Tuning a minibinder against a bacteriophage protein

A phenylalanine on one helix of our target, a bacteriophage protein, offers a binder an aromatic ring flanked by lysine and arginine side chains. It belongs to a broad, mostly hydrophobic site, against which a 77-residue minibinder lays two helices.

Target sequence: MSLLNSKTITIESGRDAGKTFVITEMPIVKADDWAMRALFTIANGGVDIGDIRPEMGMMAMAHVAIKALANIRAEDGIPLLNELLDCVQIVPSGGNARAIEFNADIRDVKTLFLLRKEALAIHIDFFTQGGGSDSNS

Starting binder: NFFFGGDDDDDELAIALYFLQALVILAQILYFLRYYARASENGEGDEEEFRRDLEEMMEPLEEAFEAFQEALEARAQ

Co-folded model of the target and the binder:
Amino acid sequence: MSLLNSKTITIESGRDAGKTFVITEMPIVKADDWAMRALFTIANGGVDIGDIRPEMGMMAMAHVAIKALANIRAEDGIPLLNELLDCVQIVPSGGNARAIEFNADIRDVKTLFLLRKEALAIHIDFFTQGGGSDSNS
Amino acid sequence: NFFFGGDDDDDELAIALYFLQALVILAQILYFLRYYARASENGEGDEEEFRRDLEEMMEPLEEAFEAFQEALEARAQ
Repeated sequence: MSLLNSKTITIESGRDAGKTFVITEMPIVKADDWAMRALFTIANGGVDIGDIRPEMGMMAMAHVAIKALANIRAEDGIPLLNELLDCVQIVPSGGNARAIEFNADIRDVKTLFLLRKEALAIHIDFFTQGGGSDSNS
Repeated sequence: NFFFGGDDDDDELAIALYFLQALVILAQILYFLRYYARASENGEGDEEEFRRDLEEMMEPLEEAFEAFQEALEARAQ
């Protein structure tokens, strides 16, 4: 309904090379709901993000992240991951954007990885900027 | 405001969201490593393709942890 940001990516290597996808921001109410469910899911796992110190280094942070993942229930995590893919459409050559037919359109696991990563990345600016603004100031 | 509130709330939200981003990336990398290990034990898979794919996944993970670290450092100031 409103002007939602979108990003187009083209796969550069692998079995899906040349395929183009369009990733569109969730509407604000859906984005807020997604973010809150994700944050509660992490919090319910008992990992205190506030205890993480910047001087810990990458390996220590990765260890904390692995522990957090072990405490996430599949019933909480899988819907969140699937909803990221719902932001993505495929653009066939010479065609219009359409829903992805995953069993036919995607041949590499790394493609799903990239699509989820990019879908979340375009929302990070939204969540940290307070949902956008009509002006530059 | 919990979702649109002041500067302190924005810092904590950003920190949590960058950690979440790292979690999503890491989970998928761990799945990929398990997938490759099974293929390799069966004598399947292309080692050069595996290395390339893993490198493509590791770079975003490192970037996600760097963003998380920067958010923590910014709050500490």

All structures and binding effects here are predicted by computation, and none is measured.

That phenylalanine is the target's F113, and both binder helices touch it. Helix 1 also covers a nonpolar surface including target I42, A65 and L69, while helix 2 reaches target I52, P54 and M61 and forms salt bridges with R15 and K110. Each candidate is made by mutating the incumbent, the best binder so far, and its mutations carry forward only if it comes out ahead.

Predicted affinity decreases following I25N. In helix 1, the isoleucine rests against target F113 and K117, whereas asparagine leaves the ring and only grazes the lysine. The binder's Q28 also loses its hydrogen bond to target R116, and its E56 loses the salt bridge to target K110. Other binder residues pick up contacts with F113, but a small polar amide seems a poor substitute for hydrocarbon here.

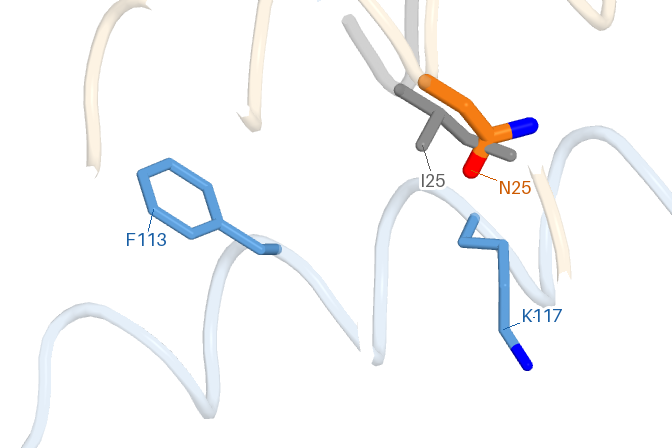
I25N beside target F113 and K117, with the old side chain gray, the new one orange and target residues blue. These views use one predicted model apiece and draw its polar contacts as dashes; some don't hold up in repeat predictions, and the text doesn't count them.

Carrying F19I+M57F, the binder is predicted to bind far worse than the incumbent. Its F19 normally nestles among target I42, I49, I52, V64, A65 and A68, while its M57 lies against target K110 and F113. The candidate cannot be placed reliably on the target. Isoleucine may underfill the first site, or phenylalanine may crowd the second, and the effects cannot be separated.

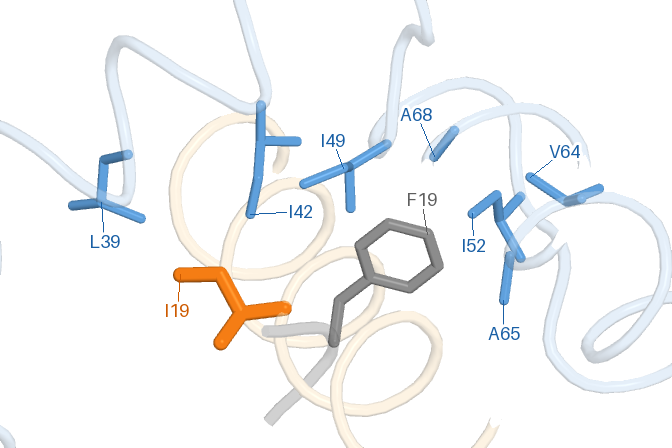
F19I, laid onto the earlier design's pose, among target residues including I42, I49, V64 and A68.

Under L13E+Q28N, computed affinity moves downward. The binder's L13 only brushes target L39, and glutamate finds no lasting partner. At binder position 28, the shorter asparagine keeps the hydrogen bond to target R116 and the contact with F113, but stops packing against the arginine. Either that looser fit or the new negative charge could be responsible.

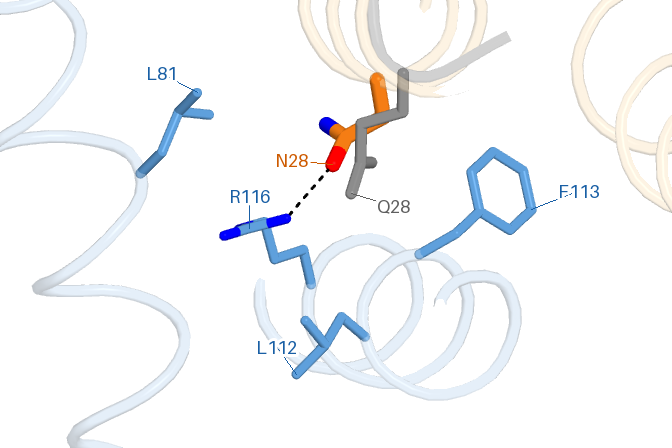
Q28N with target L81, L112, F113 and R116.

L13M+L72I yields a binder modelled to grip the target about as firmly as the incumbent. Methionine merely skims target M36 and L39, and isoleucine in helix 2 meets target I52 and P54 just as leucine does. Both mutations trade one nonpolar side chain for another, which probably explains the tie. The starting design stays.

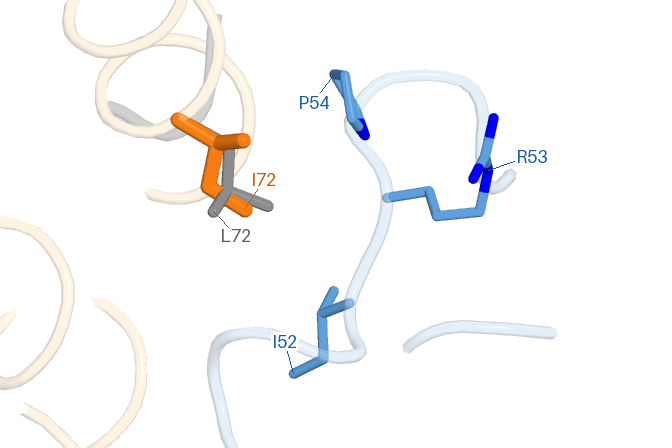
L72I next to target I52, R53 and P54.

Relative to the incumbent, L17F strengthens the predicted association. Leucine at this helix 1 position contacts target I124 and F127. Phenylalanine keeps F127 and exchanges I124 for A35 and L39, so the larger ring plausibly spans this hydrophobic space better. Elsewhere, binder Q21 gains contact with target I124, and binder F32 with target V109. This candidate becomes the incumbent.

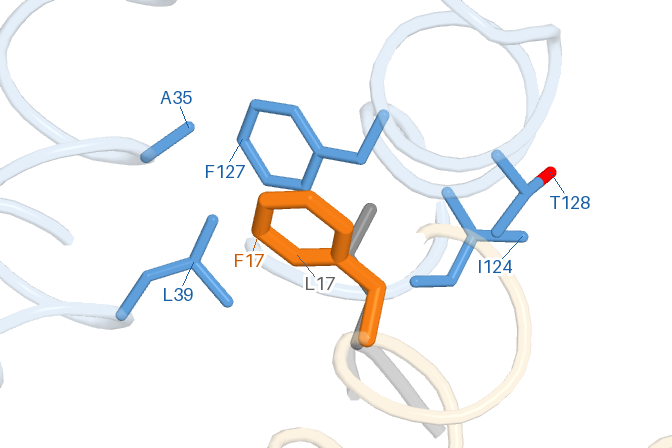
L17F among target A35, L39, I124, F127 and T128.

L13R+I25F is expected to raise affinity. Where leucine makes only glancing contacts, arginine donates hydrogen bonds to the backbone of target F126 and F127 and lies along T128 and G130. A target helix ends here, and the exposed carbonyls at such an end generally suit a positive side chain. The binder's F25 keeps the isoleucine's partners, target F113 and K117, and offers them a broader face. Meanwhile, binder F17 shifts from target A35 and L39 toward L120, I124 and T128. Neither mutation can claim the credit alone, and both join L17F in the incumbent.

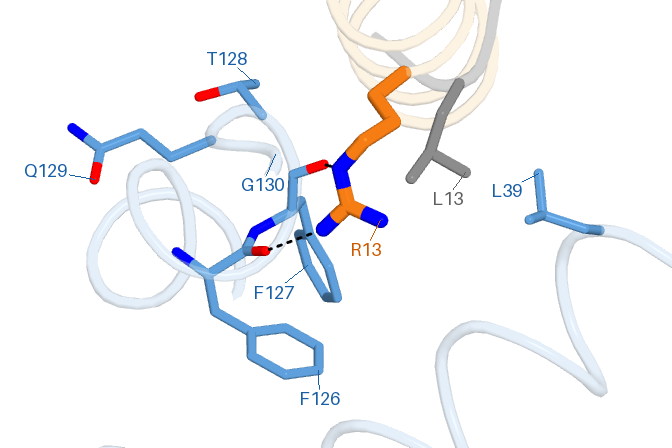
L13R with target L39 and the stretch from F126 to G130.

Predicted affinity is maintained following F65M. The ring in helix 2 covers target M58, M61, A62 and A65, and methionine retains only the methionine contacts. A flexible nonpolar chain apparently does enough here, though it gives no reason to change the incumbent.

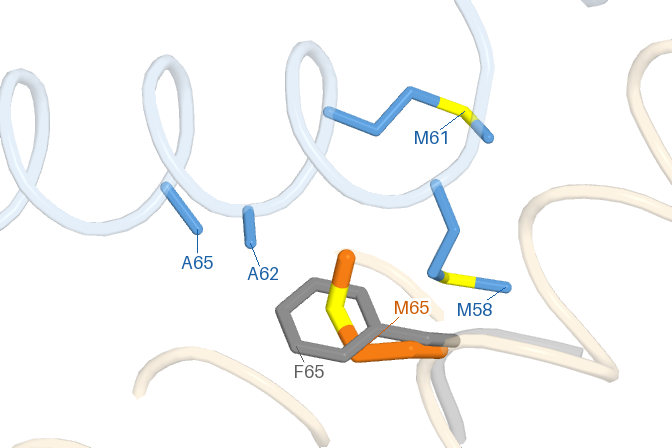
F65M against target M58, M61, A62 and A65.

With Y35R+L72V, the binder is predicted to bind much like the incumbent. Arginine leans on target V109 as tyrosine does, presumably through its hydrocarbon stem. Valine still reaches target P54 but falls short of I52, suggesting some slack near the end of helix 2. Neither mutation is kept.

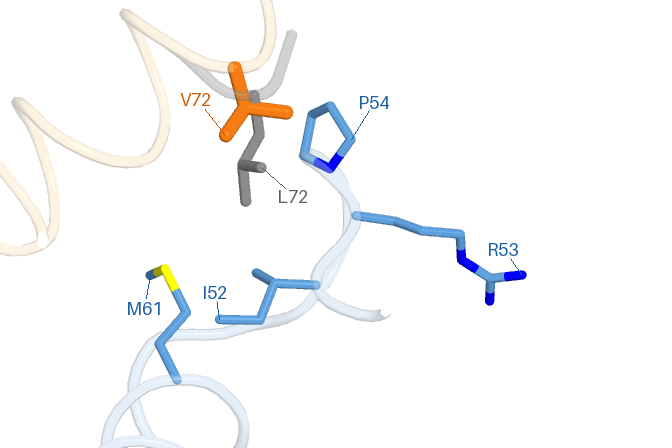
L72V with target I52, R53, P54 and M61.

Under F65M+Q69R, modelled affinity holds roughly steady. Methionine again settles on target M58 and M61. Arginine gives up the glutamine's hydrogen bond to the backbone of target P54 and rests against P54 and M61. Since F65M alone is also neutral, that bond looks replaceable.

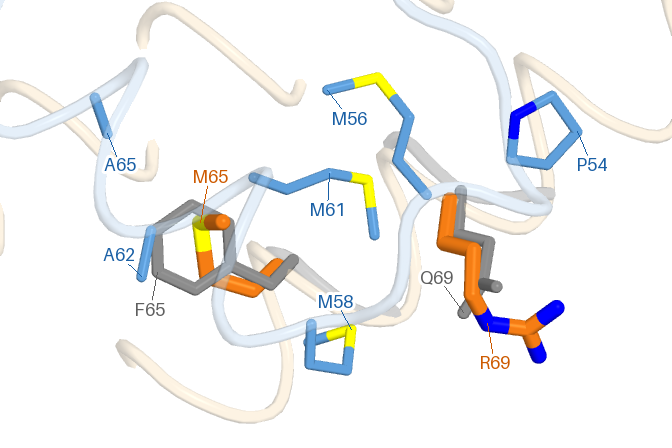
F65M+Q69R near target P54, M58, M61, A62 and A65.

L20V+F65M gives a binder whose computed grip is about equal to the incumbent's. In helix 1, valine preserves the leucine's contacts with target W34 and A38 but loses I42. The methionine this time touches target M58, M61 and A62. Binder F19 and L23 also cover target I42, which may make the shorter side chain affordable.

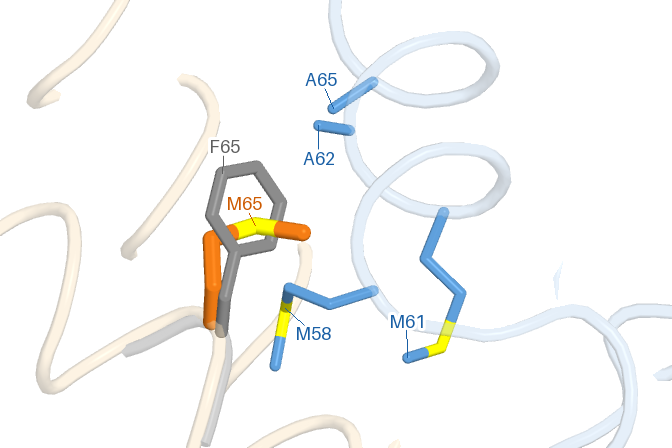
The F65M mutation of L20V+F65M, with target M58, M61, A62 and A65.

Y35M+Q69M does not appreciably alter the predicted association. One methionine takes over the tyrosine's contact with target V109. The other stays against target M61 but cannot reproduce the glutamine's hydrogen bond to P54, again suggesting that the binder can manage without it.

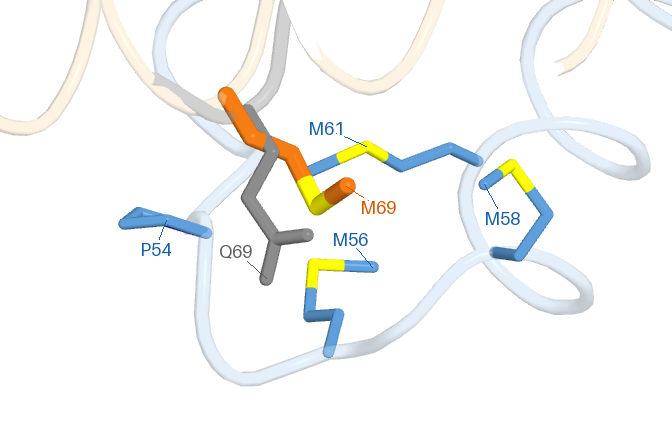
Q69M beside target P54, M56, M58 and M61.

D10R is expected to leave affinity intact. Near the start of helix 1, aspartate sits at the fringe of target T128, Q129 and G130, and arginine only just reaches T128. Reversing a charge probably matters little when the side chain is so lightly engaged.

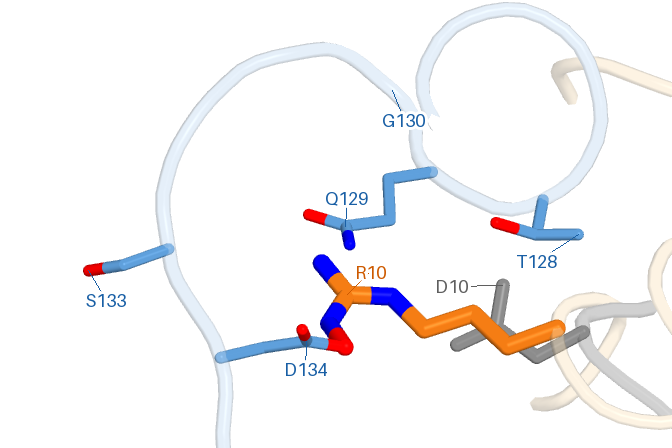
D10R with target T128, Q129, G130, S133 and D134.

Computed affinity stays about level following D7S. Neither aspartate nor serine holds a stable contact with the target from this end of helix 1. Elsewhere, binder R13 gains packing against target F127 and binder Y35 slips off target V109, with no evident net effect. The incumbent is still L13R+L17F+I25F.

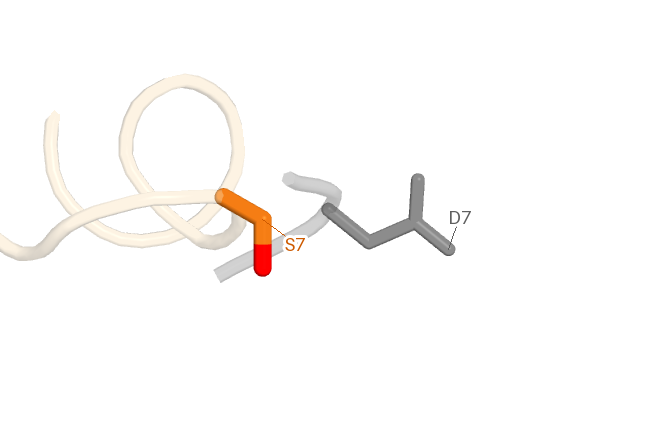
D7S, with the old binder laid onto the new pose and no target residue near enough to draw.

Carrying L26F, the binder is predicted to bind worse than the incumbent. Leucine in the middle of helix 1 fits against target A65, I66 and L69. Phenylalanine picks up A62 but loses L69, and farther away binder R13 loses its packing against target T128. Both side chains are hydrophobic, so the likely problem is shape, with a flat, rigid ring fitting less well than a branched chain.

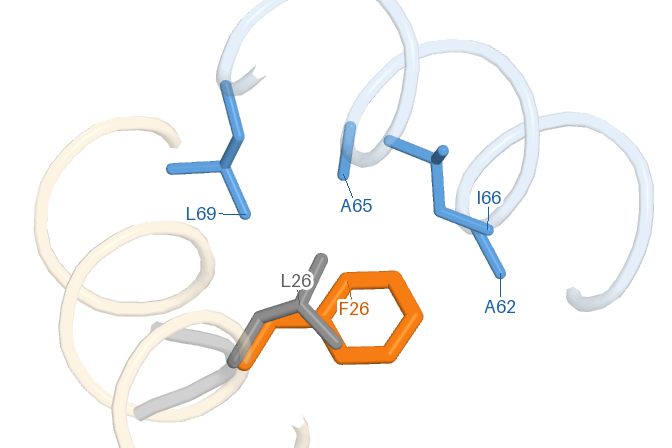
L26F among target A62, A65, I66 and L69.

Under F32E, modelled affinity drops. Both the old and new side chains in helix 1 touch target V109, so the contacts alone do not explain the loss. One reasonable guess is that a carboxylate pays to shed water beside a valine that offers no polar partner in return.

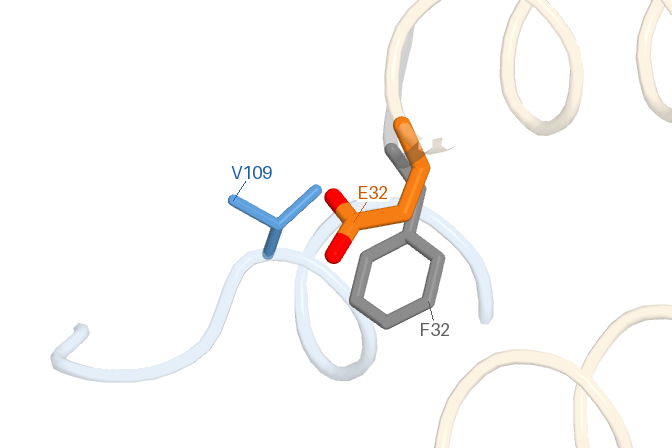
F32E next to target V109.

E66I yields a binder expected to hold the target about as firmly as the incumbent. Glutamate and isoleucine alike make only slight contact with target M58 from helix 2, so the added hydrophobic surface probably has little to bury against. Binder R75 loses a hydrogen bond to the backbone of target G50 at no clear cost.

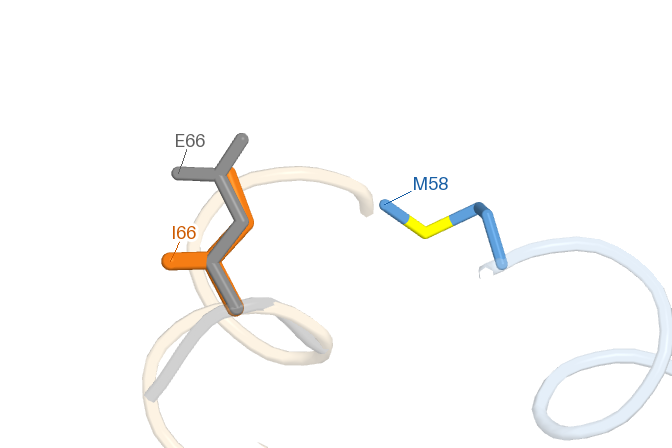
E66I next to target M58.

Relative to the incumbent, L26S+Q28I greatly weakens the predicted association, and no dependable bound arrangement emerges. Serine removes most of the hydrocarbon that meets target A65, I66 and L69. Isoleucine replaces a glutamine that lies against target F113 and R116, and its side chain cannot supply the hydrogen bond to that arginine. Either loss, or both, could unseat helix 1.

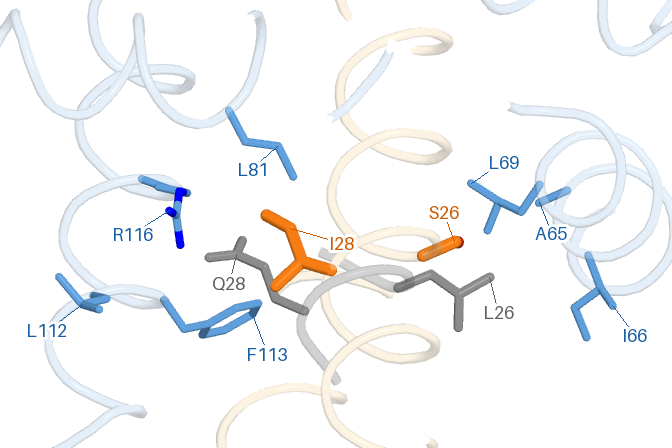
L26S+Q28I with target residues including A65, I66, L69, F113 and R116.

The best design overall is L13R+L17F+I25F, which has a confidently modelled interface and is predicted to bind far better than the start.

Final binder: NFFFGGDDDDDERAIAFYFLQALVFLAQILYFLRYYARASENGEGDEEEFRRDLEEMMEPLEEAFEAFQEALEARAQ

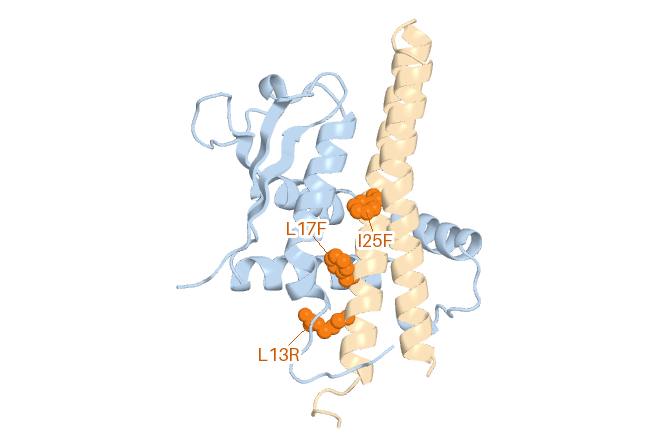
The whole final complex, with the target pale blue, the binder pale orange and the side chains of L13R, L17F and I25F as orange spheres.

For this target, the predictions favor an interface carried by a well-fitted hydrophobic face on helix 1. Phenylalanine at binder position 17, beside target F127, is the one gain shown in isolation. Arginine at 13, bonding to the target backbone, and phenylalanine at 25, against target F113, are favored as a pair. Binder position 26 prefers leucine to a ring, and the predictions argue against a small polar residue at 25 or a negative charge at 32. Keeping binder F19 in its hydrophobic pocket, Q28 beside target R116 and M57 against target F113 also looks prudent, although that evidence comes only from paired mutations.

The predictions are more permissive elsewhere. Binder positions 20, 65 and 72 accept the smaller nonpolar side chains tried, and 35 and 69 accept either arginine or methionine. Mutations at the peripheral positions 7, 10 and 66 bring no expected gain. What the models favor most is matching size and polarity along the stretch of helix 1 that presses against the target.